The target is an archaeal polymerase nucleotidyl transferase domain-containing protein.

Target sequence: MDKTANKIDKKTYQLIKKHLKFLKKFKPQKIILFGSRARGEHLEGSDVDLIIISENFQGVEFRERISRAYGLWDKKQNLDIICYTPEEIKKRINQLGIVQQAVKEGIEIKY

Starting minibinder sequence: MDDDEFLLRFLSGMSEPARSEVLRFFRIMPFAGGDYPRSEVYNEVQRRFDGLMKKYPEDRPFLNKIRLLFLLLLDEALDKKEAERLSQ

A model of the two together, with the target as the first chain:
């Protein structure tokens, strides 16, 4: 059993795997689960918060990245997708914000 | 894209009066001007949404999505403001 399955509940892991074909369209170098499901503190029905790290977001406006993932933000999908380049992650890791929190608490998803 | 139009796409499923309170908070967010410490603004967003989730517990999952969106928009706005100051 891989390390990822030991650190998150099976329902969360299966939801992420269900959408891997869509997530792979972003050609991610890394996918990080964060938020309450990564902390083991989630309530029933909580969203799954993911950071997608890919060089393919270079030159893509931030709001366009969110719009491309909008279908997974739909209430029925229970996924929140945040998109960054590796360089953007490096910049934000030293600033108070979502990236710093996600790196501290996050769980890398092997795919 | 207009910030209000972008945000309204995500608010379409939220009922009143919670929707109006979210929009009002977005309008008065201090990132529109001034030189604000990121920690102060980050903590204010967290405090405000904690209050909203207590007031509207049925909207908590949706409020969590909007809080995440606000924090992302905040990071973008603060980065753009810094870049504008450096380009002068």
């Amino acid at each position: 059993m891989d390390k990822t399955a030991n650190k998150i509940d099976k329902k969360t892991y299966q939801l992420i795997k269900k959408h891997l074909k869509f997530l792979k369209k972003f050609k991610p170098q890394k996918i990080i689960l964060f938020g309450s499901r990564a902390r083991g503190e989630h309530l029933e029905g909580s969203d799954v918060d993911l950071i997608i790290i890919s060089e393919n977001f270079q030159g893509v406006e931030f709001r366009e990245r969110i719009s491309r993932a909008y279908g997974l933000w739909d209430k029925k999908q229970n996924l929140d997708i945040i998109c960054y380049t590796p360089e953007e992650i490096k910049k934000r890791i030293n600033q108070l914000g979502i990236v710093q929190q996600a790196v501290k608490e996050g769980i890398e998803i092997k795919y | 894209m207009d910030d209000d139009e972008f945000l309204l796409r995500f608010l379409s499923g939220m009922s009143e009066p919670a929707r109006s309170e979210v929009l009002r908070f977005f309008r008065i967010m201090p990132f529109a001007g001034g030189d604000y410490p990121r920690s102060e603004v980050y903590n204010e967003v967290q405090r405000r949404f904690d209050g909203l989730m207590k007031k509207y517990p049925e909207d908590r999952p949706f409020l969590n999505k909007i809080r995440l969106l606000f924090l992302l928009l905040l990071d973008e706005a603060l980065d753009k403001k810094e870049a504008e100051r450096l380009s002068q």

Every structure and binding outcome described here is predicted by computation, and none has been measured.

What does F6D/F10W/D79E do to the starting binder, in which F6 rests against target R63 and I66, F10 against target I66, Y70 and W73, and D79 forms a salt bridge with target R92?

Predicted affinity decreases sharply, so the starting design remains the reference, meaning the best design so far. No reliable binding arrangement emerges. Placing a charged aspartate beside nonpolar target I66 is a plausible cause, though the other substitutions may contribute.

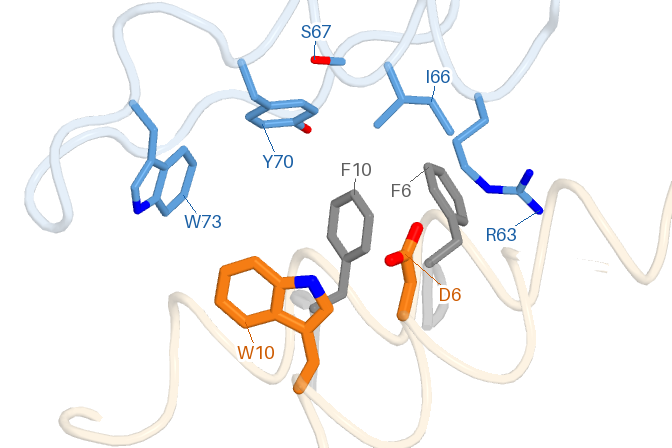
F6D and F10W beside target R63, I66, Y70 and W73, with old side chains in gray, new ones in orange and target residues in blue. In every panel, a dashed line is a polar contact in that particular model; the discussion ignores those that don't recur across predictions.

Binder R9 makes a backbone hydrogen bond to target Y70, and S39 touches target L96. Binder K65 pairs with target D47 and D80 and contacts W73, while binder E76 meets target F62 and R63, close to E61. How does R9A/S39A/K65Y/E76D fare?

It is predicted to be very harmful, and the binder's placement becomes uncertain. Tyrosine cannot replace the salt bridges of K65, which may explain part of the loss.

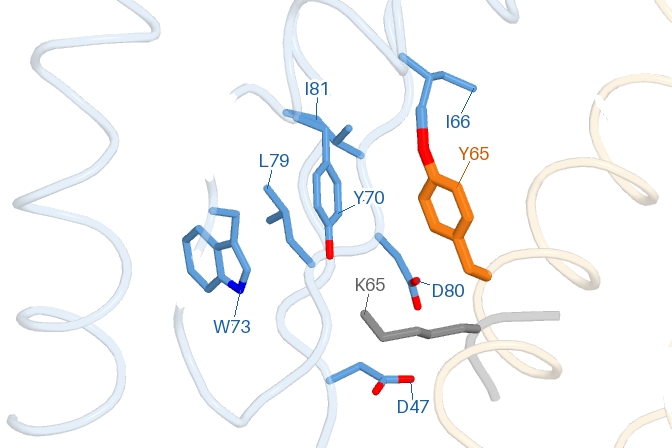
K65Y with target D47, Y70, W73 and D80.

What follows from Y42T/K65L/L72I, given that binder Y42 lies against target L96 and G97, K65 bridges the two target aspartates, and L72 nestles among target F62, I66 and I82?

Predicted affinity decreases greatly, with no well-defined complex. The charge at position 65 is again removed, but the smaller threonine and the β-branched isoleucine could also disturb packing or their helices.

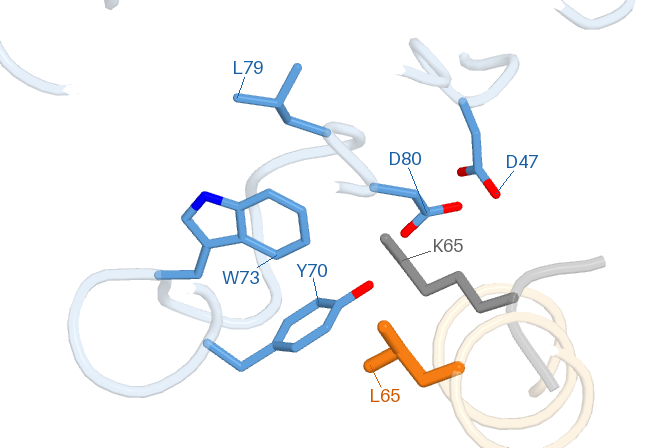
K65L alongside target D47, W73, L79 and D80.

Binder L72 projects from helix 4 toward target F62, I66 and I82. What is the effect of L72K alone?

This single substitution is predicted to be severely harmful. The mutant has no dependable docked position, so the reason must be inferred: a positive charge probably suits this largely nonpolar patch poorly, especially with target arginines nearby.

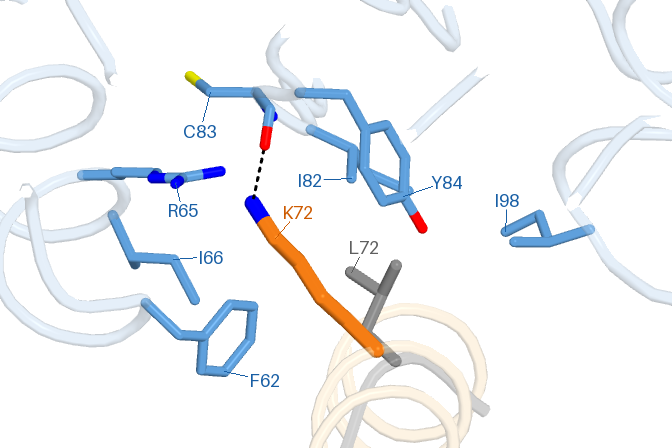
L72K among target F62, R65, I66, I82 and Y84.

Besides pairing with target D47 and D80, binder K65 lies against target W73 and hydrogen bonds to its backbone. What happens with K65V by itself?

A large decrease in predicted affinity results, and no convincing complex forms. Changing this helix 4 position is therefore enough to undo the modelled interface. Valine, like tyrosine and leucine before it, offers no positive charge, which the aspartates likely favor.

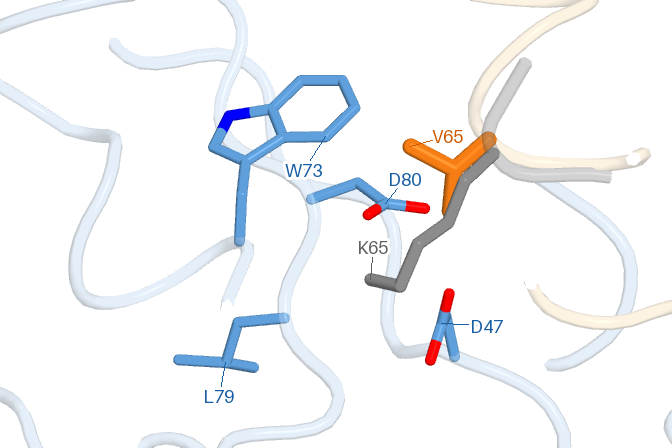
K65V, overlaid on the reference pose, with target D47, W73, L79 and D80.

Binder L73, also in helix 4, leans on target R63. Does L73F change anything?

Predicted affinity is essentially unchanged, and the substitution is not kept. The new ring lies against target F62. Elsewhere, binder D3 gains packing with target R63, while binder F6 and L68 lose theirs with target R63 and W73, respectively. These shifts seem to cancel out.

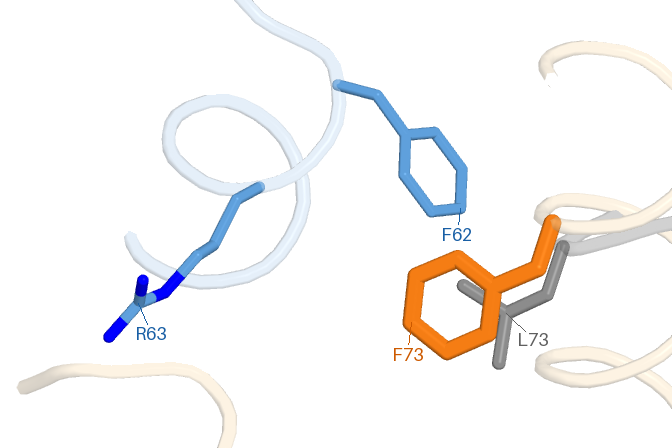
L73F next to target F62 and R63.

Binder F10 sits against target I66, Y70 and W73, L71 touches target I98, D75 grazes target Y84 and R92, and E76 pairs with target R63. What is expected of F10R/L71I/D75L/E76K?

The combination is predicted to be strongly harmful and yields no settled binding mode. It puts a charge on an aromatic patch and a lysine next to a target arginine. Either could be costly, but neither is tested separately.

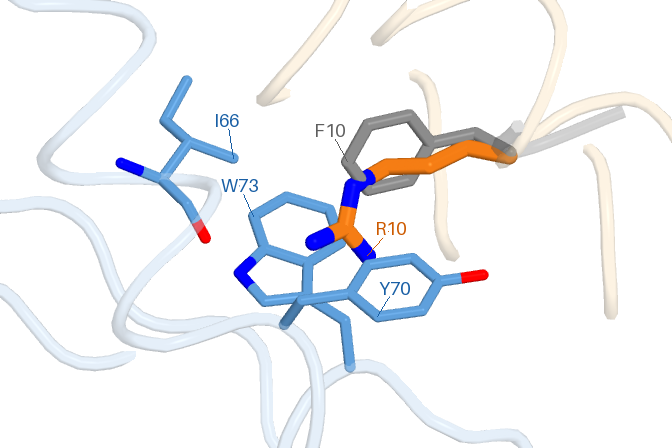
F10R, overlaid on the reference pose, with target I66, Y70 and W73.

How does R9A/L68Y compare with the reference, where binder R9 has its backbone hydrogen bond to target Y70 and L68 fits among target W73, D80, I82 and I98?

Predicted affinity decreases steeply, leaving the new contacts uncertain. Tyrosine may be too bulky for the space leucine occupies, although a contribution from R9A cannot be excluded.

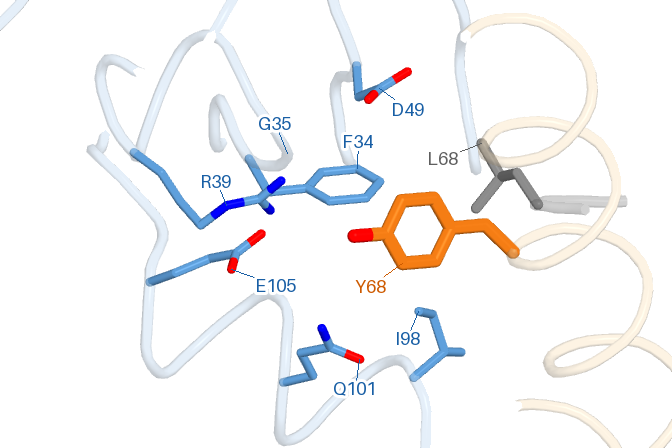
L68Y with target F34, D49, I98 and Q101.

Binder K65 pairs with target D47 and D80, D75 only brushes target Y84 and R92, and binder N64 and L86 have no consistent partner. Where does N64H/K65R/D75N/L86A lead?

Predicted affinity increases, and this mutant becomes the reference. R65 preserves both salt bridges and the contacts with target W73, N75 settles against target R92, and binder E76 gains a salt bridge to that arginine. H64 and A86 make no lasting contact. Arginine appears to meet the need for positive charge at position 65, but the gain cannot be assigned to one substitution.

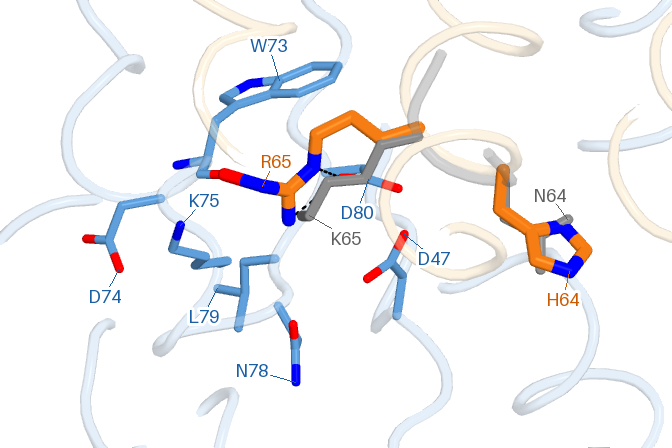
K65R and N64H near target D47, W73, N78 and D80.

Binder E76 now contacts target F62 and R92, whereas D2 sits in a loop with no regular target contact. What does D2G/E76R do?

It is predicted to be highly harmful and is dropped. No trustworthy pose is found. Repulsion between R76 and target R63 or R92 is a reasonable guess, consistent with the mutant containing E76K, though glycine could also loosen the start of helix 1.

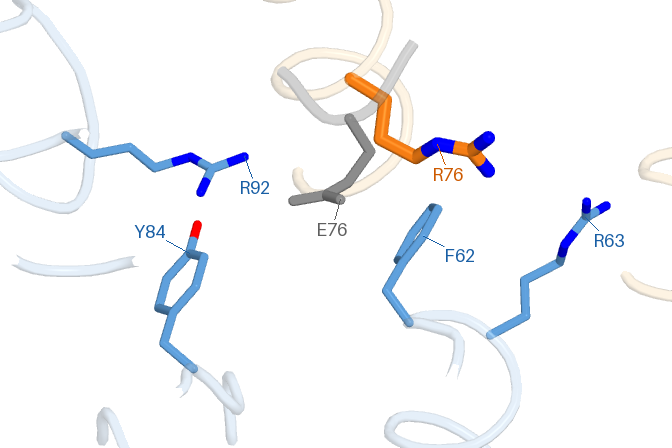
E76R with target F62, R63, Y84 and R92.

In helix 1, binder F6 and F10 together cover target R63, I66, Y70 and W73. Binder S39 skims target L96, and the binder's own F62 touches target K75. What comes of F6R/F10M/S39K/F62N?

Predicted affinity decreases by a wide margin, and the binder finds no clear seat on the target. Removing three aromatic rings probably costs nonpolar packing, and R6 may also repel target R63.

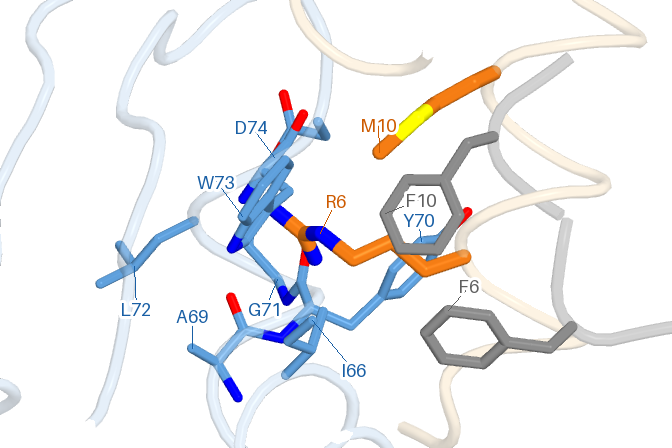
F6R and F10M, overlaid on the reference pose, with target I66, Y70 and W73.

What about F6N/R9K/R38M/F62L, where binder F6 contacts target R63 and I66, R9 contacts target Y70, R38 lies near the like charge of target R92, and binder F62 meets target K75?

This set is predicted to be very harmful, with no credible bound structure. Any relief of repulsion at position 38 is apparently outweighed. Each mutant with a polar residue in place of F6 fares badly, suggesting that the ring matters, although it is never changed alone.

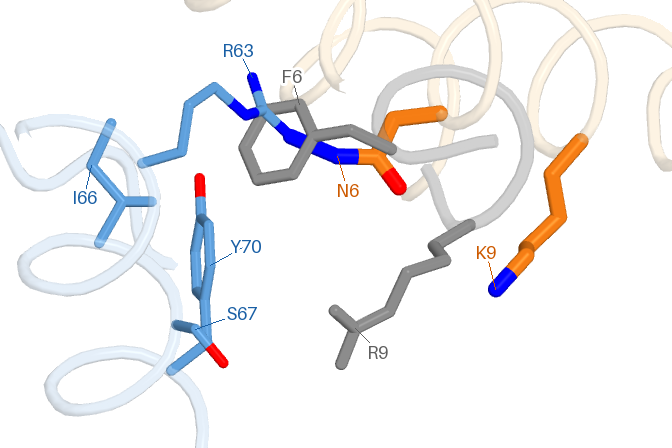
F6N and R9K beside target R63, I66, S67 and Y70.

Near the binder's N-terminus, D2 has no steady partner and D3 forms a salt bridge with target R63. Which way does D2T/D3N move the prediction?

The pair is predicted to be helpful and joins the reference. T2 makes a backbone hydrogen bond to target R63, which N3 only grazes. Farther away, binder H64 now touches and hydrogen bonds to target D49, while binder F62 leaves target K75. The salt bridge seems dispensable, perhaps because the new hydrogen bonds compensate.

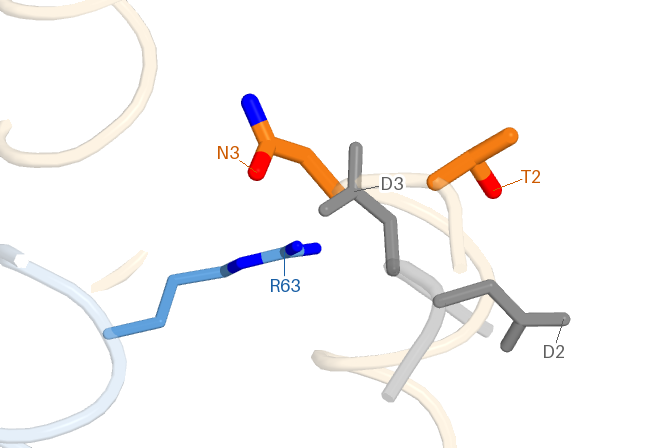
D2T and D3N around target R63.

Binder N43 in helix 3 makes no consistent contact, L71 rests on target I98, and L72 now lies against target F62, I82 and Y84. What is the result of N43L/L71N/L72E?

Predicted affinity increases, and all three substitutions are carried forward. L43 joins binder Y42 against target L96, while N71 keeps only a light touch on target I98. E72 retains the leucine's partners, reaches target I98 and hydrogen bonds to target Y84. Glutamate can pack through its methylene groups while its tip accepts a hydrogen bond, which lysine's cannot. That may explain the contrast with L72K, although L43 could be supplying the gain.

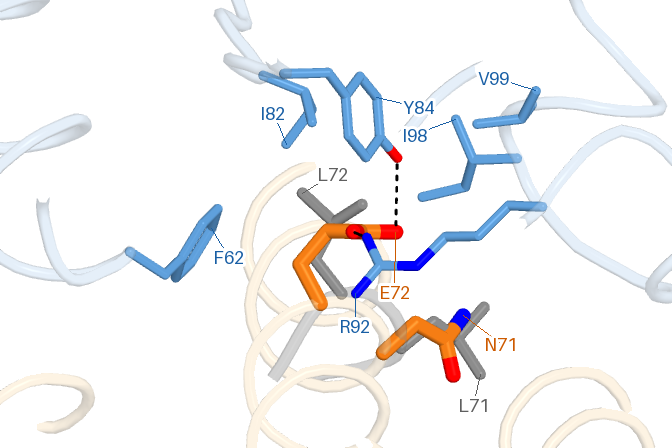
L72E and L71N among target F62, I82, Y84, R92 and I98.

Binder S39, in helix 3, now sits against target L96. What does S39D do alone?

It is predicted to be helpful, giving a new reference. D39 still touches target L96, and binder F10 picks up packing against target I66. These contacts do not clearly explain the gain, though added negative charge may suit a target surface that includes K91 and R92.

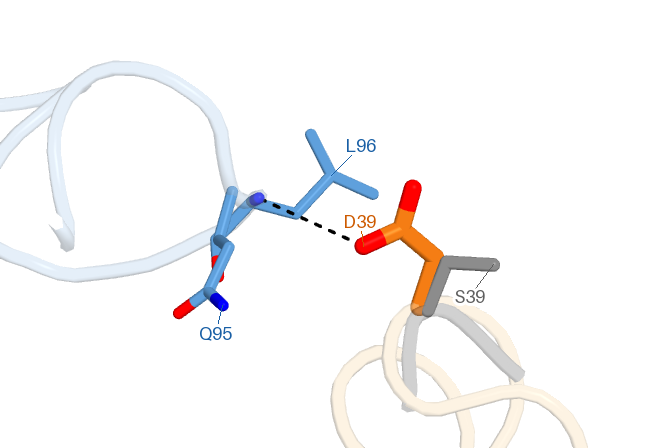
S39D next to target Q95 and L96.

Binder M14 and Q46 lack regular target contacts, while E76 now hydrogen bonds to the backbone of target F62, close to negatively charged target E61. How does M14A/Q46E/E76Q turn out?

Predicted affinity increases, and the substitutions are kept. A14 has no steady contact, E46 brushes target I98, and Q76 lightly touches target F62 and R92. Binder E72 gains a salt bridge to target R92 and loses its packing on I82. Binder N3 hydrogen bonds to target R63, and N71 settles onto target I98. Removing the repulsion with target E61 may help, but E76Q is not tested alone.

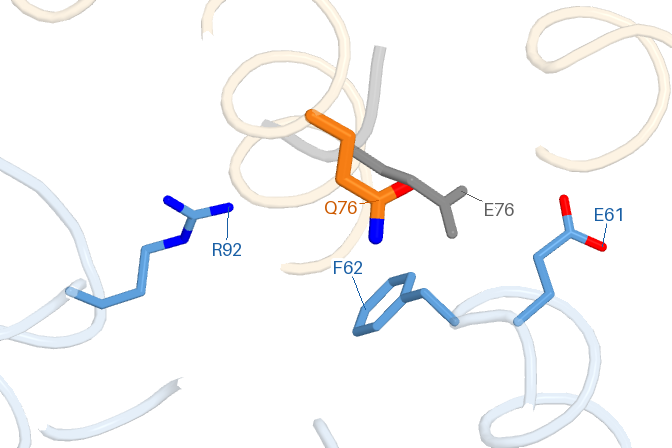
E76Q with target E61, F62 and R92.

This last mutant is the best design overall, with predicted affinity far above that of the start.

Final sequence: MTNDEFLLRFLSGASEPARSEVLRFFRIMPFAGGDYPRDEVYLEVERRFDGLMKKYPEDRPFLHRIRLLFNELLNQALDKKEAERASQ

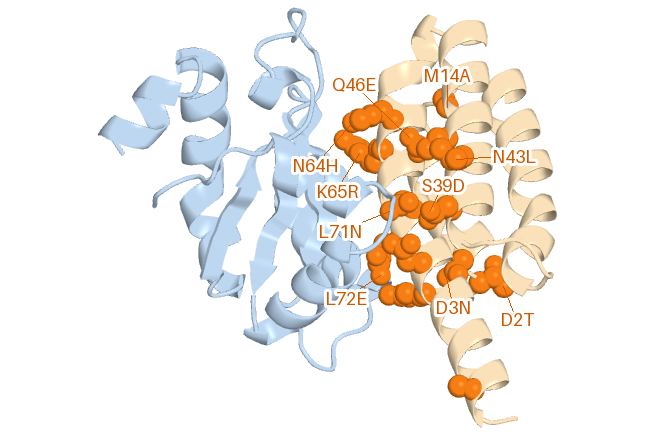
The whole final complex, with the target in pale blue, the binder in pale orange and side chains that differ from the start as orange spheres.

Against this target, the predictions favor an interface centered on binder helix 4. Position 65 calls for lysine or arginine to pair with target D80. Leucines at 68 and 69 cover target F34, I98, F62 and I66, and position 73 accepts leucine or phenylalanine. Position 72 takes leucine or a glutamate that reaches target Y84 and R92. Around this core, binder H64 hydrogen bonds to target D49, and D79 pairs with target K91 and R92.

On the flanks, the favored designs keep F6 and F10 of helix 1 against target R63, I66 and Y70, with the N-terminus hydrogen bonding to R63. In helix 3, D39, Y42 and L43 gather around target L96, and the aspartate is the only substitution predicted to help in isolation.

The clearest things to avoid are an uncharged residue such as valine at binder position 65 and a lysine at 72. With less certainty, because the evidence comes from combined substitutions, the predictions also disfavor replacing the phenylalanines at 6 and 10, enlarging position 68 to tyrosine, and placing a positive charge at 76.